User: A tryptophan sits in a loop beside acid-rich helices on my target, a bacterial DUF433 domain-containing protein. What suits an antibody Fv at this site?

Target: MNMNPIIKHISVNPNVCFGKPCIHGTRIWVSLILDFLANGTTIQEILEEYPQLSMEDIYAVFAYGAEMSRQRYVELPFEVVA

Starting Fv: VH: QVQLVQSGAEVKKPGSSVKVSCKASGGSVSRSPVSWVRQAPGQGLEWMGWILSGYEMDNYAQKFQGRVIITADESSNTAYMELNSLKSEDTAVYYCAKAQNLGRNGYPPSFELLFPIWGQGTMVTVSS VL: DIVLTQTPLSLPVSLGDQASISCRSSQSLLRSNRKNHLHWYLQKPGQSPKLLIYKVSNRASGVPDRFSGSGSGTDFTLKISRVEAEDLGVYFCSQATRSKIITFGAGTKLELK

Predicted complex (target, then binder):
């Protein structure tokens, strides 16, 4: 069982997200969410536009960005999607 | 300042395919949605689909699902719309339209699908 | 499946008249940010559509102040305070939903009597 909140919510799947970090179980890139936030889109607007996302997914995106800004290694799981 | 220039008019036979190009200048084709909209003679506007190629996202109108392929090539800054299995009712002017990059980093919110920038239109005539 | 219903479909006017065009949505267009994502385009004869009004009431660049938009939820109105010859053409309302499907109204043709 993965205890890291980032790993619970962010994964890679070469067949779904072209190897880029995505919200687990979706085709939504982490970078898309970060770009919306940087462009002034509110979290509420994002969750309304992507109802498959949760607030915990957004927190994981923030945590991922924080770890990347510290230049720390973030090991992401490969997601197997049916 | 952003401009869209489309490929020239085409005459096609039923059952064939057409691929219309839409070259952007003054802005990136990949960083905001590009939509394709058609207008049959004397008719209204009919949305076909959009692409946001910088995030590998697209969506198609159900009517065109399986017949239309919308792509973009960032190196040439050009979007494309390919419509297969042409019928006479596909005779129309085809427009590309692009959202303007008005955000802080050049990406608008994904659901502000509004289009201040339109190509000149491409007439596609399907006749035997 | 959001349907936009425009009325009237044809609006004959004399130059200088006030004109009013209605767009009614089958579902509320109000988003969580309290904004309605309803837009108006004008297509002049022989030209591409042009963005006229965005998000109900905001005029696009270069659009004269005789154009105004109003409404919320399901009922929206475009008004022209004094029609000029350059305003003739077909007006389309447009929206996009959470499903990212774009729809247009059928159009309102503003034409001389």
């Amino acid at each position: 069982m993965n205890m890291n909140p980032i790993i619970k919510h962010i994964s890679v799947n070469p067949n779904v997200c072209f190897g880029k970090p995505c919200i687990h179980g979706t085709r939504i890139w982490v970078s898309l969410i970060l770009d919306f936030l940087a462009n002034g889109t509110t979290i509420q607007e994002i969750l309304e536009e992507y109802p498959q996302l949760s607030m915990e997914d957004i927190y994981a995106v923030f945590a991922y960005g924080a770890e990347m800004s510290r230049q720390r290694y973030v090991e992401l799981p490969f997601e197997v999607v049916a | 300042q952003v401009q869209l220039v489309q490929s020239g008019a085409e005459v096609k036979k039923p059952g064939s395919s057409v691929k219309v190009s839409c070259k952007a200048s003054g802005g990136s084709v990949s960083r905001s949605p590009v939509s394709w909209v058609r207008q049959a003679p004397g008719q209204g506007l009919e949305w076909m689909g959009w692409i946001l190629s910088g995030y590998e996202m697209d969506n198609y109108a159900q009517k065109f699902q399986g017949r239309v392929i919308i792509t973009a090539d960032e190196s040439s800054n050009t979007a494309y719309m390919e419509l297969n299995s042409l019928k006479s009712e596909d005779t129309a002017v085809y427009y590309c339209a692009k959202a303007q990059n008005l955000g802080r980093n050049g990406y608008p919110p994904s659901f502000e699908l509004l289009f201040p920038i339109w190509g000149q239109g491409t007439m596609v005539t399907v006749s035997s | 499946d959001i349907v936009l219903t425009q009325t009237p479909l044809s609006l004959p006017v004399s130059l200088g008249d006030q004109a009013s065009i209605s767009c009614r949505s089958s579902q509320s267009l109000l988003r969580s940010n309290r904004k309605n994502h309803l837009h108006w385009y004008l297509q002049k004869p022989g030209q591409s559509p042009k963005l006229l009004i965005y998000k109900v009431s905001n005029r696009a660049s270069g659009v004269p102040d005789r154009f105004s938009g109003s409404g919320s939820g399901t009922d929206f109105t475009l008004k022209i305070s004094r029609v000029e010859a350059e305003d003739l053409g077909v007006y389309f309302c447009s929206q996009a939903t959470r499903s990212k499907i774009i729809t247009f109204g059928a159009g309102t043709k503003l034409e001389l009597k």

Expert: The structures and binding changes described here are a computer model's predictions, not observations. Antibody residues are marked HC or LC, for heavy or light chain, and unmarked residues are the target's. Numbering is sequential along each chain.

User: What happens in the first trial, LC lysine 100 to aspartate?

Expert: This CDR-L3 lysine rests against Tyr50. The substitution is predicted to destabilize the complex and is dropped. No reliable pose emerges, but an acid may be unwelcome so near Glu49.

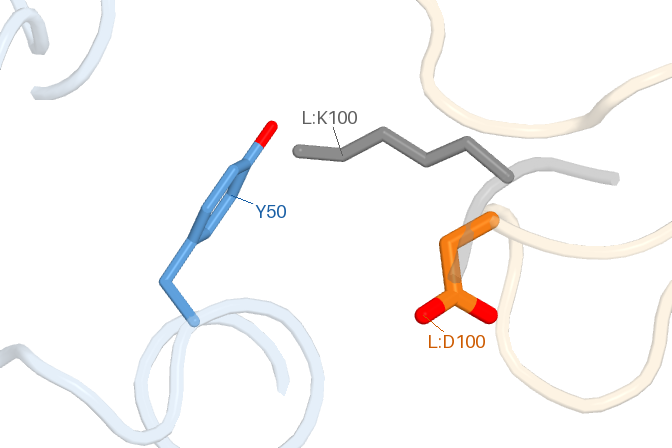
LC lysine 100 to aspartate beside Tyr50, with the old side chain gray, the new one orange and the target blue. The close-ups each come from a single predicted structure, whose polar contacts are dashed; the discussion ignores those that don't recur across predictions.

User: And HC tyrosine 55 to aspartate with HC tyrosine 107 to phenylalanine?

Expert: HC Tyr55, in CDR-H2, lies against Trp29, Leu32 and Asp35, hydrogen bonding to the last; HC Tyr107, in CDR-H3, grazes Asp35 and Asn39. The pair ranks lower than the start. Its pose is uncertain, though repulsion from Asp35 is plausible.

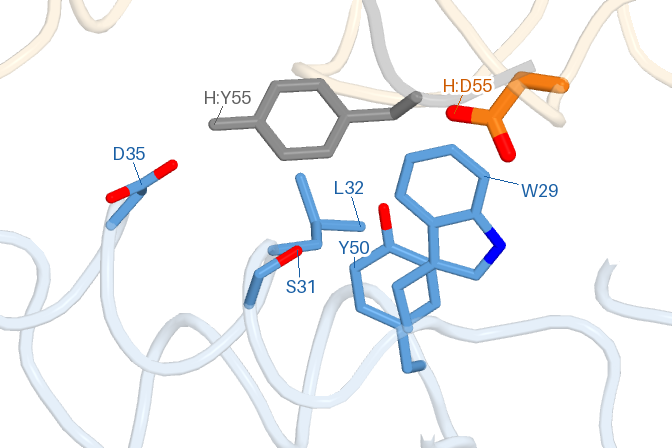
HC tyrosine 55 to aspartate, overlaid on the earlier pose, with Trp29, Leu32 and Asp35.

User: What about HC glycine 54 to aspartate with LC arginine 98 to threonine?

Expert: The glycine brushes Trp29, and the arginine Glu48 and Glu49. Computed binding hardly moves, so the start stays. Both replacements only skim the target, perhaps too lightly to matter.

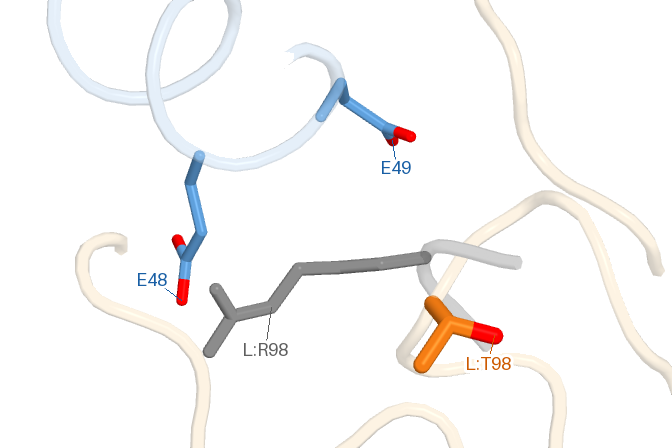
LC arginine 98 to threonine near Glu48 and Glu49.

User: How about HC phenylalanine 111 to isoleucine with LC arginine 98 to asparagine?

Expert: The CDR-H3 phenylalanine leans on Glu49 and Tyr50, while the arginine is peripheral. This variant is predicted to bind better and becomes the best design so far. Isoleucine keeps both contacts and adds Phe36, Thr41 and Ile46, whereas asparagine just grazes Glu49. A branched side chain probably fits this largely hydrophobic patch better, though neither substitution is tested alone.

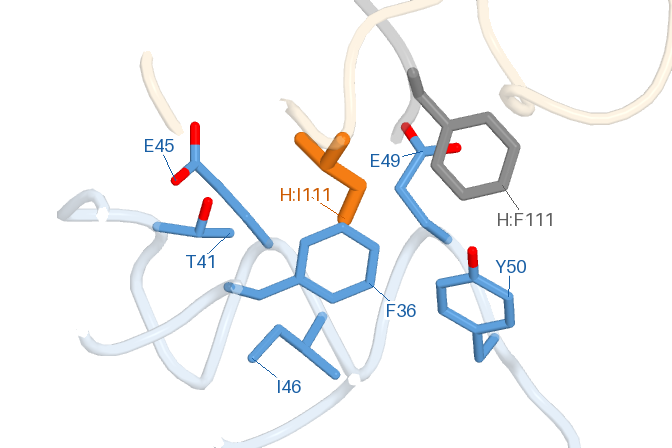
HC phenylalanine 111 to isoleucine among Phe36, Thr41, Ile46, Glu49 and Tyr50.

User: And HC glutamate 56 to aspartate with HC arginine 104 to glycine?

Expert: The glutamate sits against Phe18 and Trp29; the arginine scarcely reaches Asn39. Computed binding goes up, and both substitutions carry forward. Aspartate keeps the aromatic contacts and forms a salt bridge with Arg27. HC Arg31 pairs with Asp35, and HC Asn105 hydrogen bonds to the backbone of Ala38 and Asn39, possibly because glycine lets CDR-H3 settle.

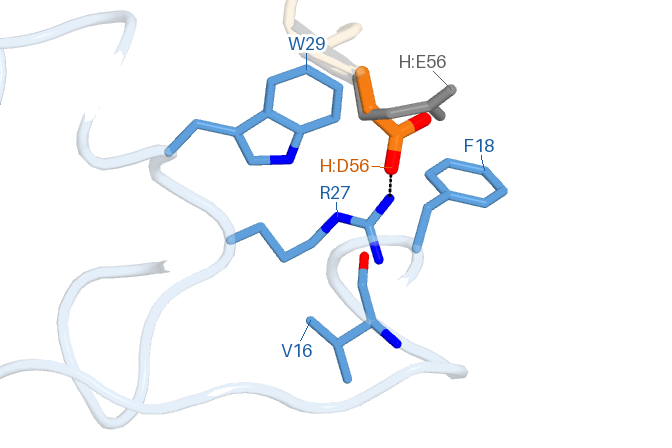
HC glutamate 56 to aspartate with Phe18, Arg27 and Trp29.

User: What of HC aspartate 56 to valine with LC serine 32 to isoleucine?

Expert: The aspartate pairs with Arg27, and the CDR-L1 serine's backbone bonds to Glu48. The result ranks lower than the best design so far. Both interactions disappear, as do the HC Asn105 hydrogen bonds. Valine still meets Phe18 and Trp29, so lost polar contacts may be responsible.

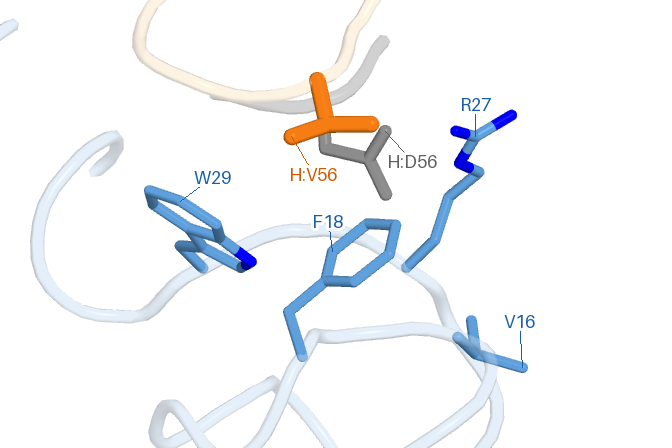
HC aspartate 56 to valine with Phe18, Arg27 and Trp29.

User: And LC serine 32 to glycine with LC lysine 100 to arginine?

Expert: The serine bonds to Glu48; the lysine now engages Glu49's charge and backbone as well as Tyr50. Predicted binding is about level, and neither is kept. Glycine only brushes Glu48, and HC Asp56 loses its Arg27 bridge. Arginine retains the Glu49 bridge and Tyr50 contact, suggesting that either long, positive side chain serves.

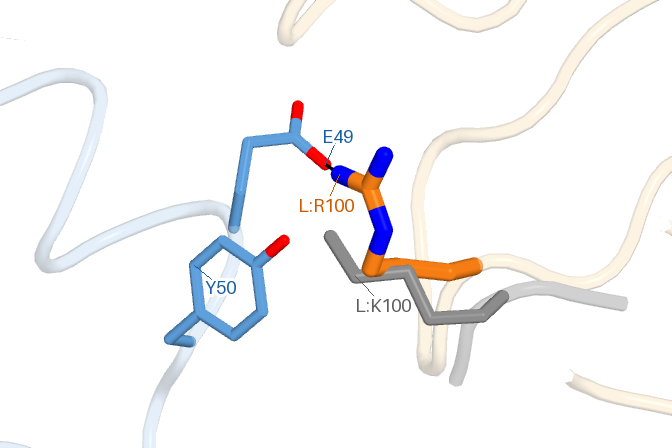
LC lysine 100 to arginine beside Glu49 and Tyr50.

User: What about HC asparagine 101 to aspartate with HC tyrosine 107 to tryptophan?

Expert: The asparagine skims Asn39 and Thr41; the tyrosine lies on Asn39 and bonds to it through its own backbone. Computed binding goes down sharply. Neither replacement holds a contact, and the HC Asn105 bonds vanish. Added bulk or charge may displace the loop.

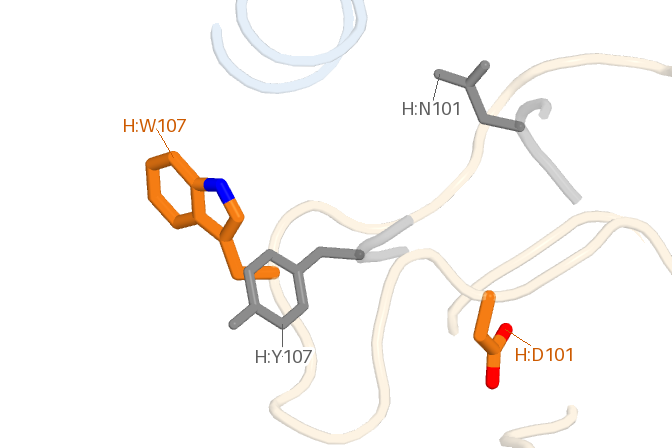
HC tyrosine 107 to tryptophan and HC asparagine 101 to aspartate, with the old binder overlaid on the new pose.

User: How about HC tyrosine 55 to valine with LC lysine 100 to arginine?

Expert: The tyrosine spans Trp29, Leu32 and Asp35, and the lysine holds Glu49 and Tyr50. This design is predicted to bind far worse, with no dependable pose. Since arginine is tolerated in another pairing, losing the tyrosine's ring and hydroxyl is the likelier cause.

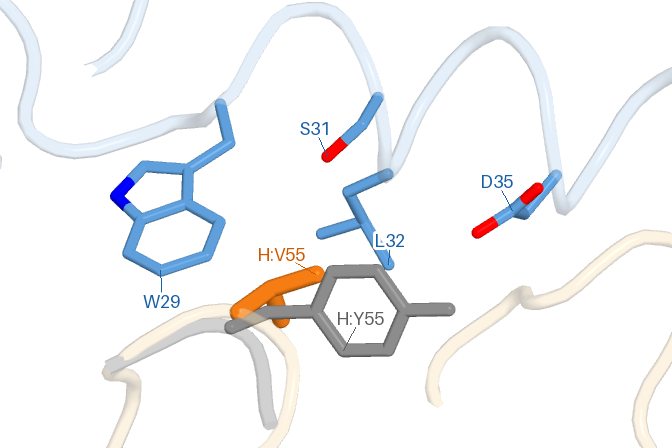
HC tyrosine 55 to valine, overlaid on the earlier pose, with Trp29, Leu32 and Asp35.

User: And LC lysine 100 to glycine alone?

Expert: That removes the side chain reaching Glu49 and Tyr50, and is predicted to destabilize the complex greatly. The pose is unresolved, but glycine can supply neither charge nor much packing, which probably explains it.

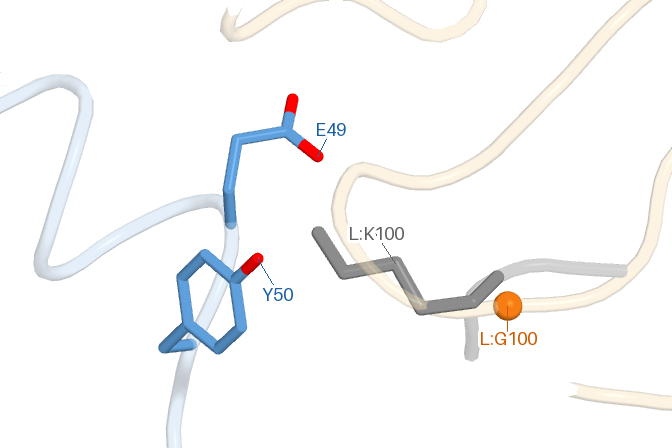
LC lysine 100 to glycine, overlaid on the earlier pose, with Glu49 and Tyr50.

User: What about HC asparagine 105 to aspartate with HC tyrosine 107 to phenylalanine?

Expert: Both original residues touch and hydrogen bond to Asn39, and the asparagine also bonds to Ala38's backbone. The variant ranks far lower. Neither new residue stays in contact. Aspartate cannot donate a side-chain hydrogen bond as asparagine does, which may unseat the loop, though the missing hydroxyl could contribute.

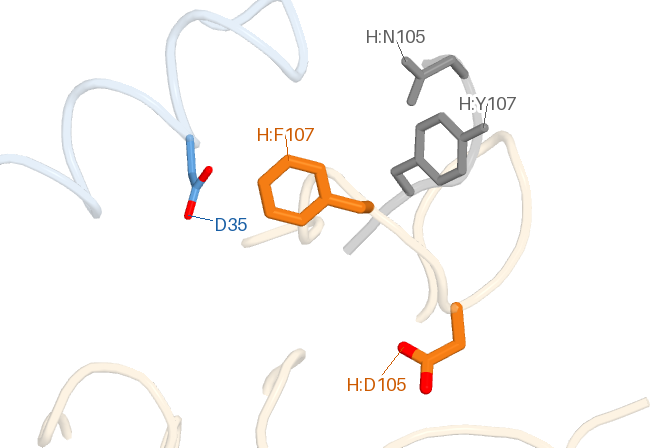
HC tyrosine 107 to phenylalanine and HC asparagine 105 to aspartate near Asp35, with the old binder overlaid on the new pose.

User: And HC serine 32 to glutamine?

Expert: This CDR-H1 serine has no lasting target contact. The substitution is predicted to stabilize the complex and joins the best design so far. Glutamine has no such contact either, so the effect is presumably indirect: the backbones of HC Asn105 and HC Gly106 gain bonds to Asn39, and HC Met57 meets Leu32.

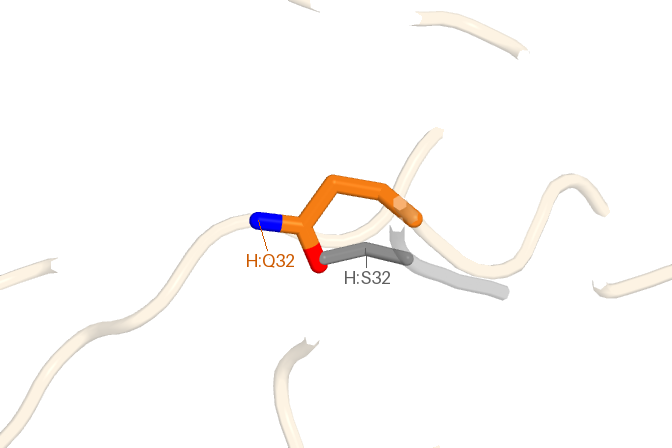
HC serine 32 to glutamine, with no target residue close enough to draw.

User: What does HC glycine 104 to arginine do?

Expert: The glycine only grazes Asn39. With arginine restored, computed binding goes down. It merely brushes Asn39 and Gly40, while HC Asn105, HC Gly106 and HC Tyr107 each lose an interaction with Asn39. This supports the idea that glycine helps through loop shape.

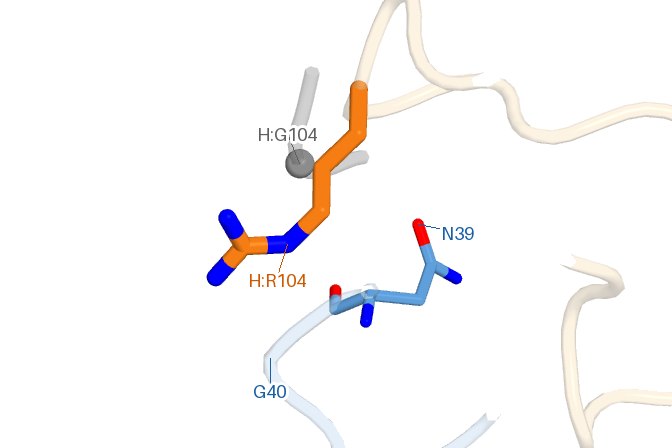
HC glycine 104 to arginine near Asn39 and Gly40, with the old binder overlaid on the new pose.

User: And HC aspartate 56 to glutamate with HC tyrosine 107 to proline?

Expert: The aspartate engages Phe18, Arg27 and Trp29; the tyrosine now covers Asp35, Ala38 and Asn39. The pair is predicted to bind worse. Glutamate keeps only the aromatic contacts, proline has no steady partner, and HC Asn105 loses bonds to Ala38 and Asn39. Proline may distort the loop.

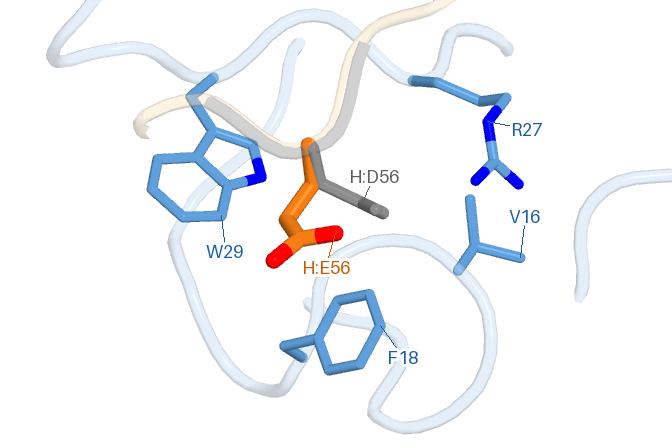
HC aspartate 56 to glutamate with Phe18, Arg27 and Trp29.

User: How about HC asparagine 105 to tyrosine with HC isoleucine 111 to tyrosine?

Expert: The asparagine bonds to Ala38 and Asn39, and the isoleucine occupies the patch around Ile46. Together the substitutions rank much lower. HC Tyr105 only skims the former partners, and HC Tyr111 keeps just Phe36 and Thr41. Either ring may be too bulky.

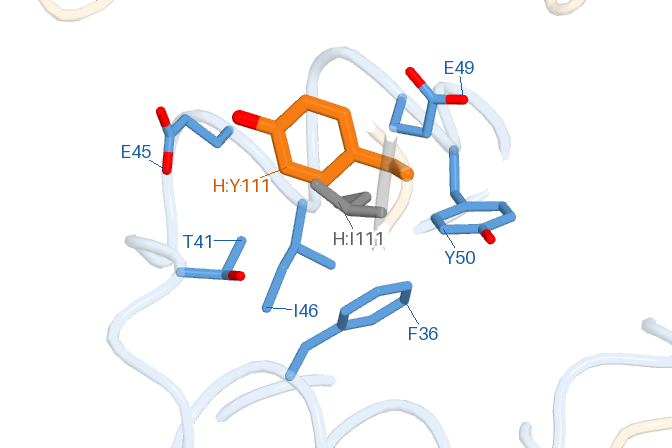
HC isoleucine 111 to tyrosine among Phe36, Thr41, Ile46, Glu49 and Tyr50.

User: And HC isoleucine 111 to proline?

Expert: Isoleucine touches Phe36, Thr41, Ile46, Glu49 and Tyr50. Computed binding goes down steeply. Proline reaches only the first two, and nearby backbone bonds to Asn39 break, so it is probably too short and rigid.

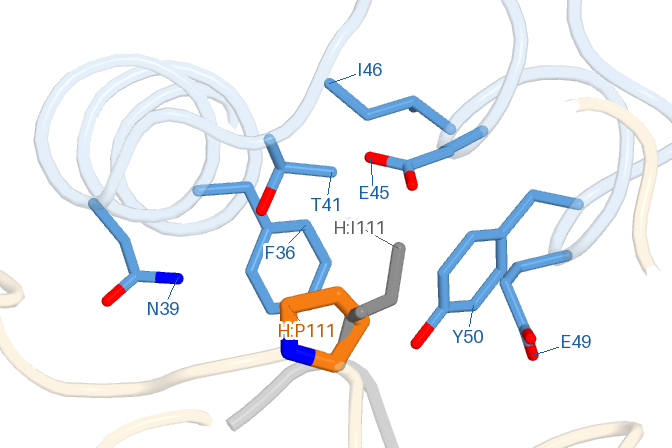
HC isoleucine 111 to proline among Phe36, Asn39, Thr41, Ile46 and Tyr50.

User: What about HC glycine 54 to serine with HC aspartate 56 to alanine?

Expert: The glycine brushes Trp29; the aspartate bonds to Arg27 and rests on Phe18 and Trp29. The ranking is essentially unchanged, and neither is adopted. Serine remains peripheral, and alanine keeps the aromatic contacts without Arg27, suggesting that the salt bridge is dispensable.

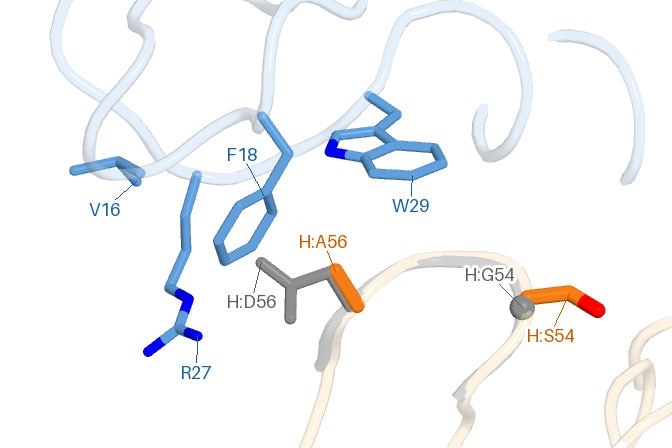
HC aspartate 56 to alanine and HC glycine 54 to serine with Phe18, Arg27 and Trp29.

User: Which design is best overall?

Expert: It combines HC serine 32 to glutamine, HC glutamate 56 to aspartate, HC arginine 104 to glycine, HC phenylalanine 111 to isoleucine and LC arginine 98 to asparagine. It is predicted to bind far better than the start, with a confidently modelled interface.

Its sequence is: VH: QVQLVQSGAEVKKPGSSVKVSCKASGGSVSRQPVSWVRQAPGQGLEWMGWILSGYDMDNYAQKFQGRVIITADESSNTAYMELNSLKSEDTAVYYCAKAQNLGGNGYPPSIELLFPIWGQGTMVTVSS VL: DIVLTQTPLSLPVSLGDQASISCRSSQSLLRSNRKNHLHWYLQKPGQSPKLLIYKVSNRASGVPDRFSGSGSGTDFTLKISRVEAEDLGVYFCSQATNSKIITFGAGTKLELK

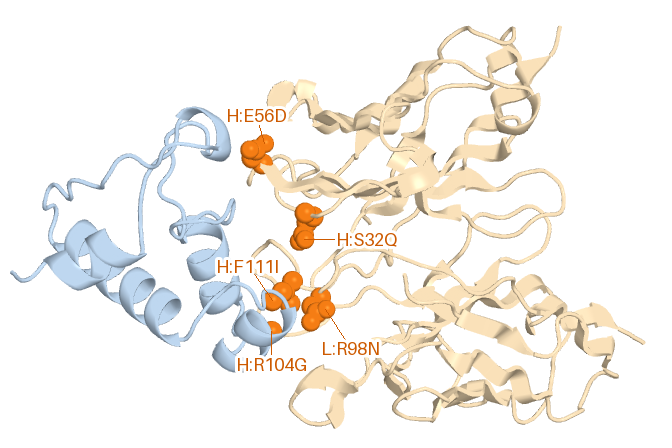
The whole final complex, target pale blue and binder pale orange, with side chains that differ from the start as orange spheres.

User: So what does this target want from a binder?

Expert: The predictions favor tyrosine at HC 55 against Trp29, Leu32 and Asp35, a branched hydrophobic residue at HC 111 between Phe36 and Tyr50, and a long, positive side chain at LC 100 beside Glu49. They also favor a CDR-H3 that hydrogen bonds around Asn39 through HC Asn105, HC Gly106 and HC Tyr107, apparently helped by HC Gly104 and HC Gln32. HC 54 and the charge at HC 56 seem less demanding.

They argue against aspartate or glycine at LC 100, arginine at HC 104 and proline at HC 111. On the weaker evidence of paired substitutions, they also discourage removing the ring at HC 55 or adding acids or bulkier rings to the loop around Asn39.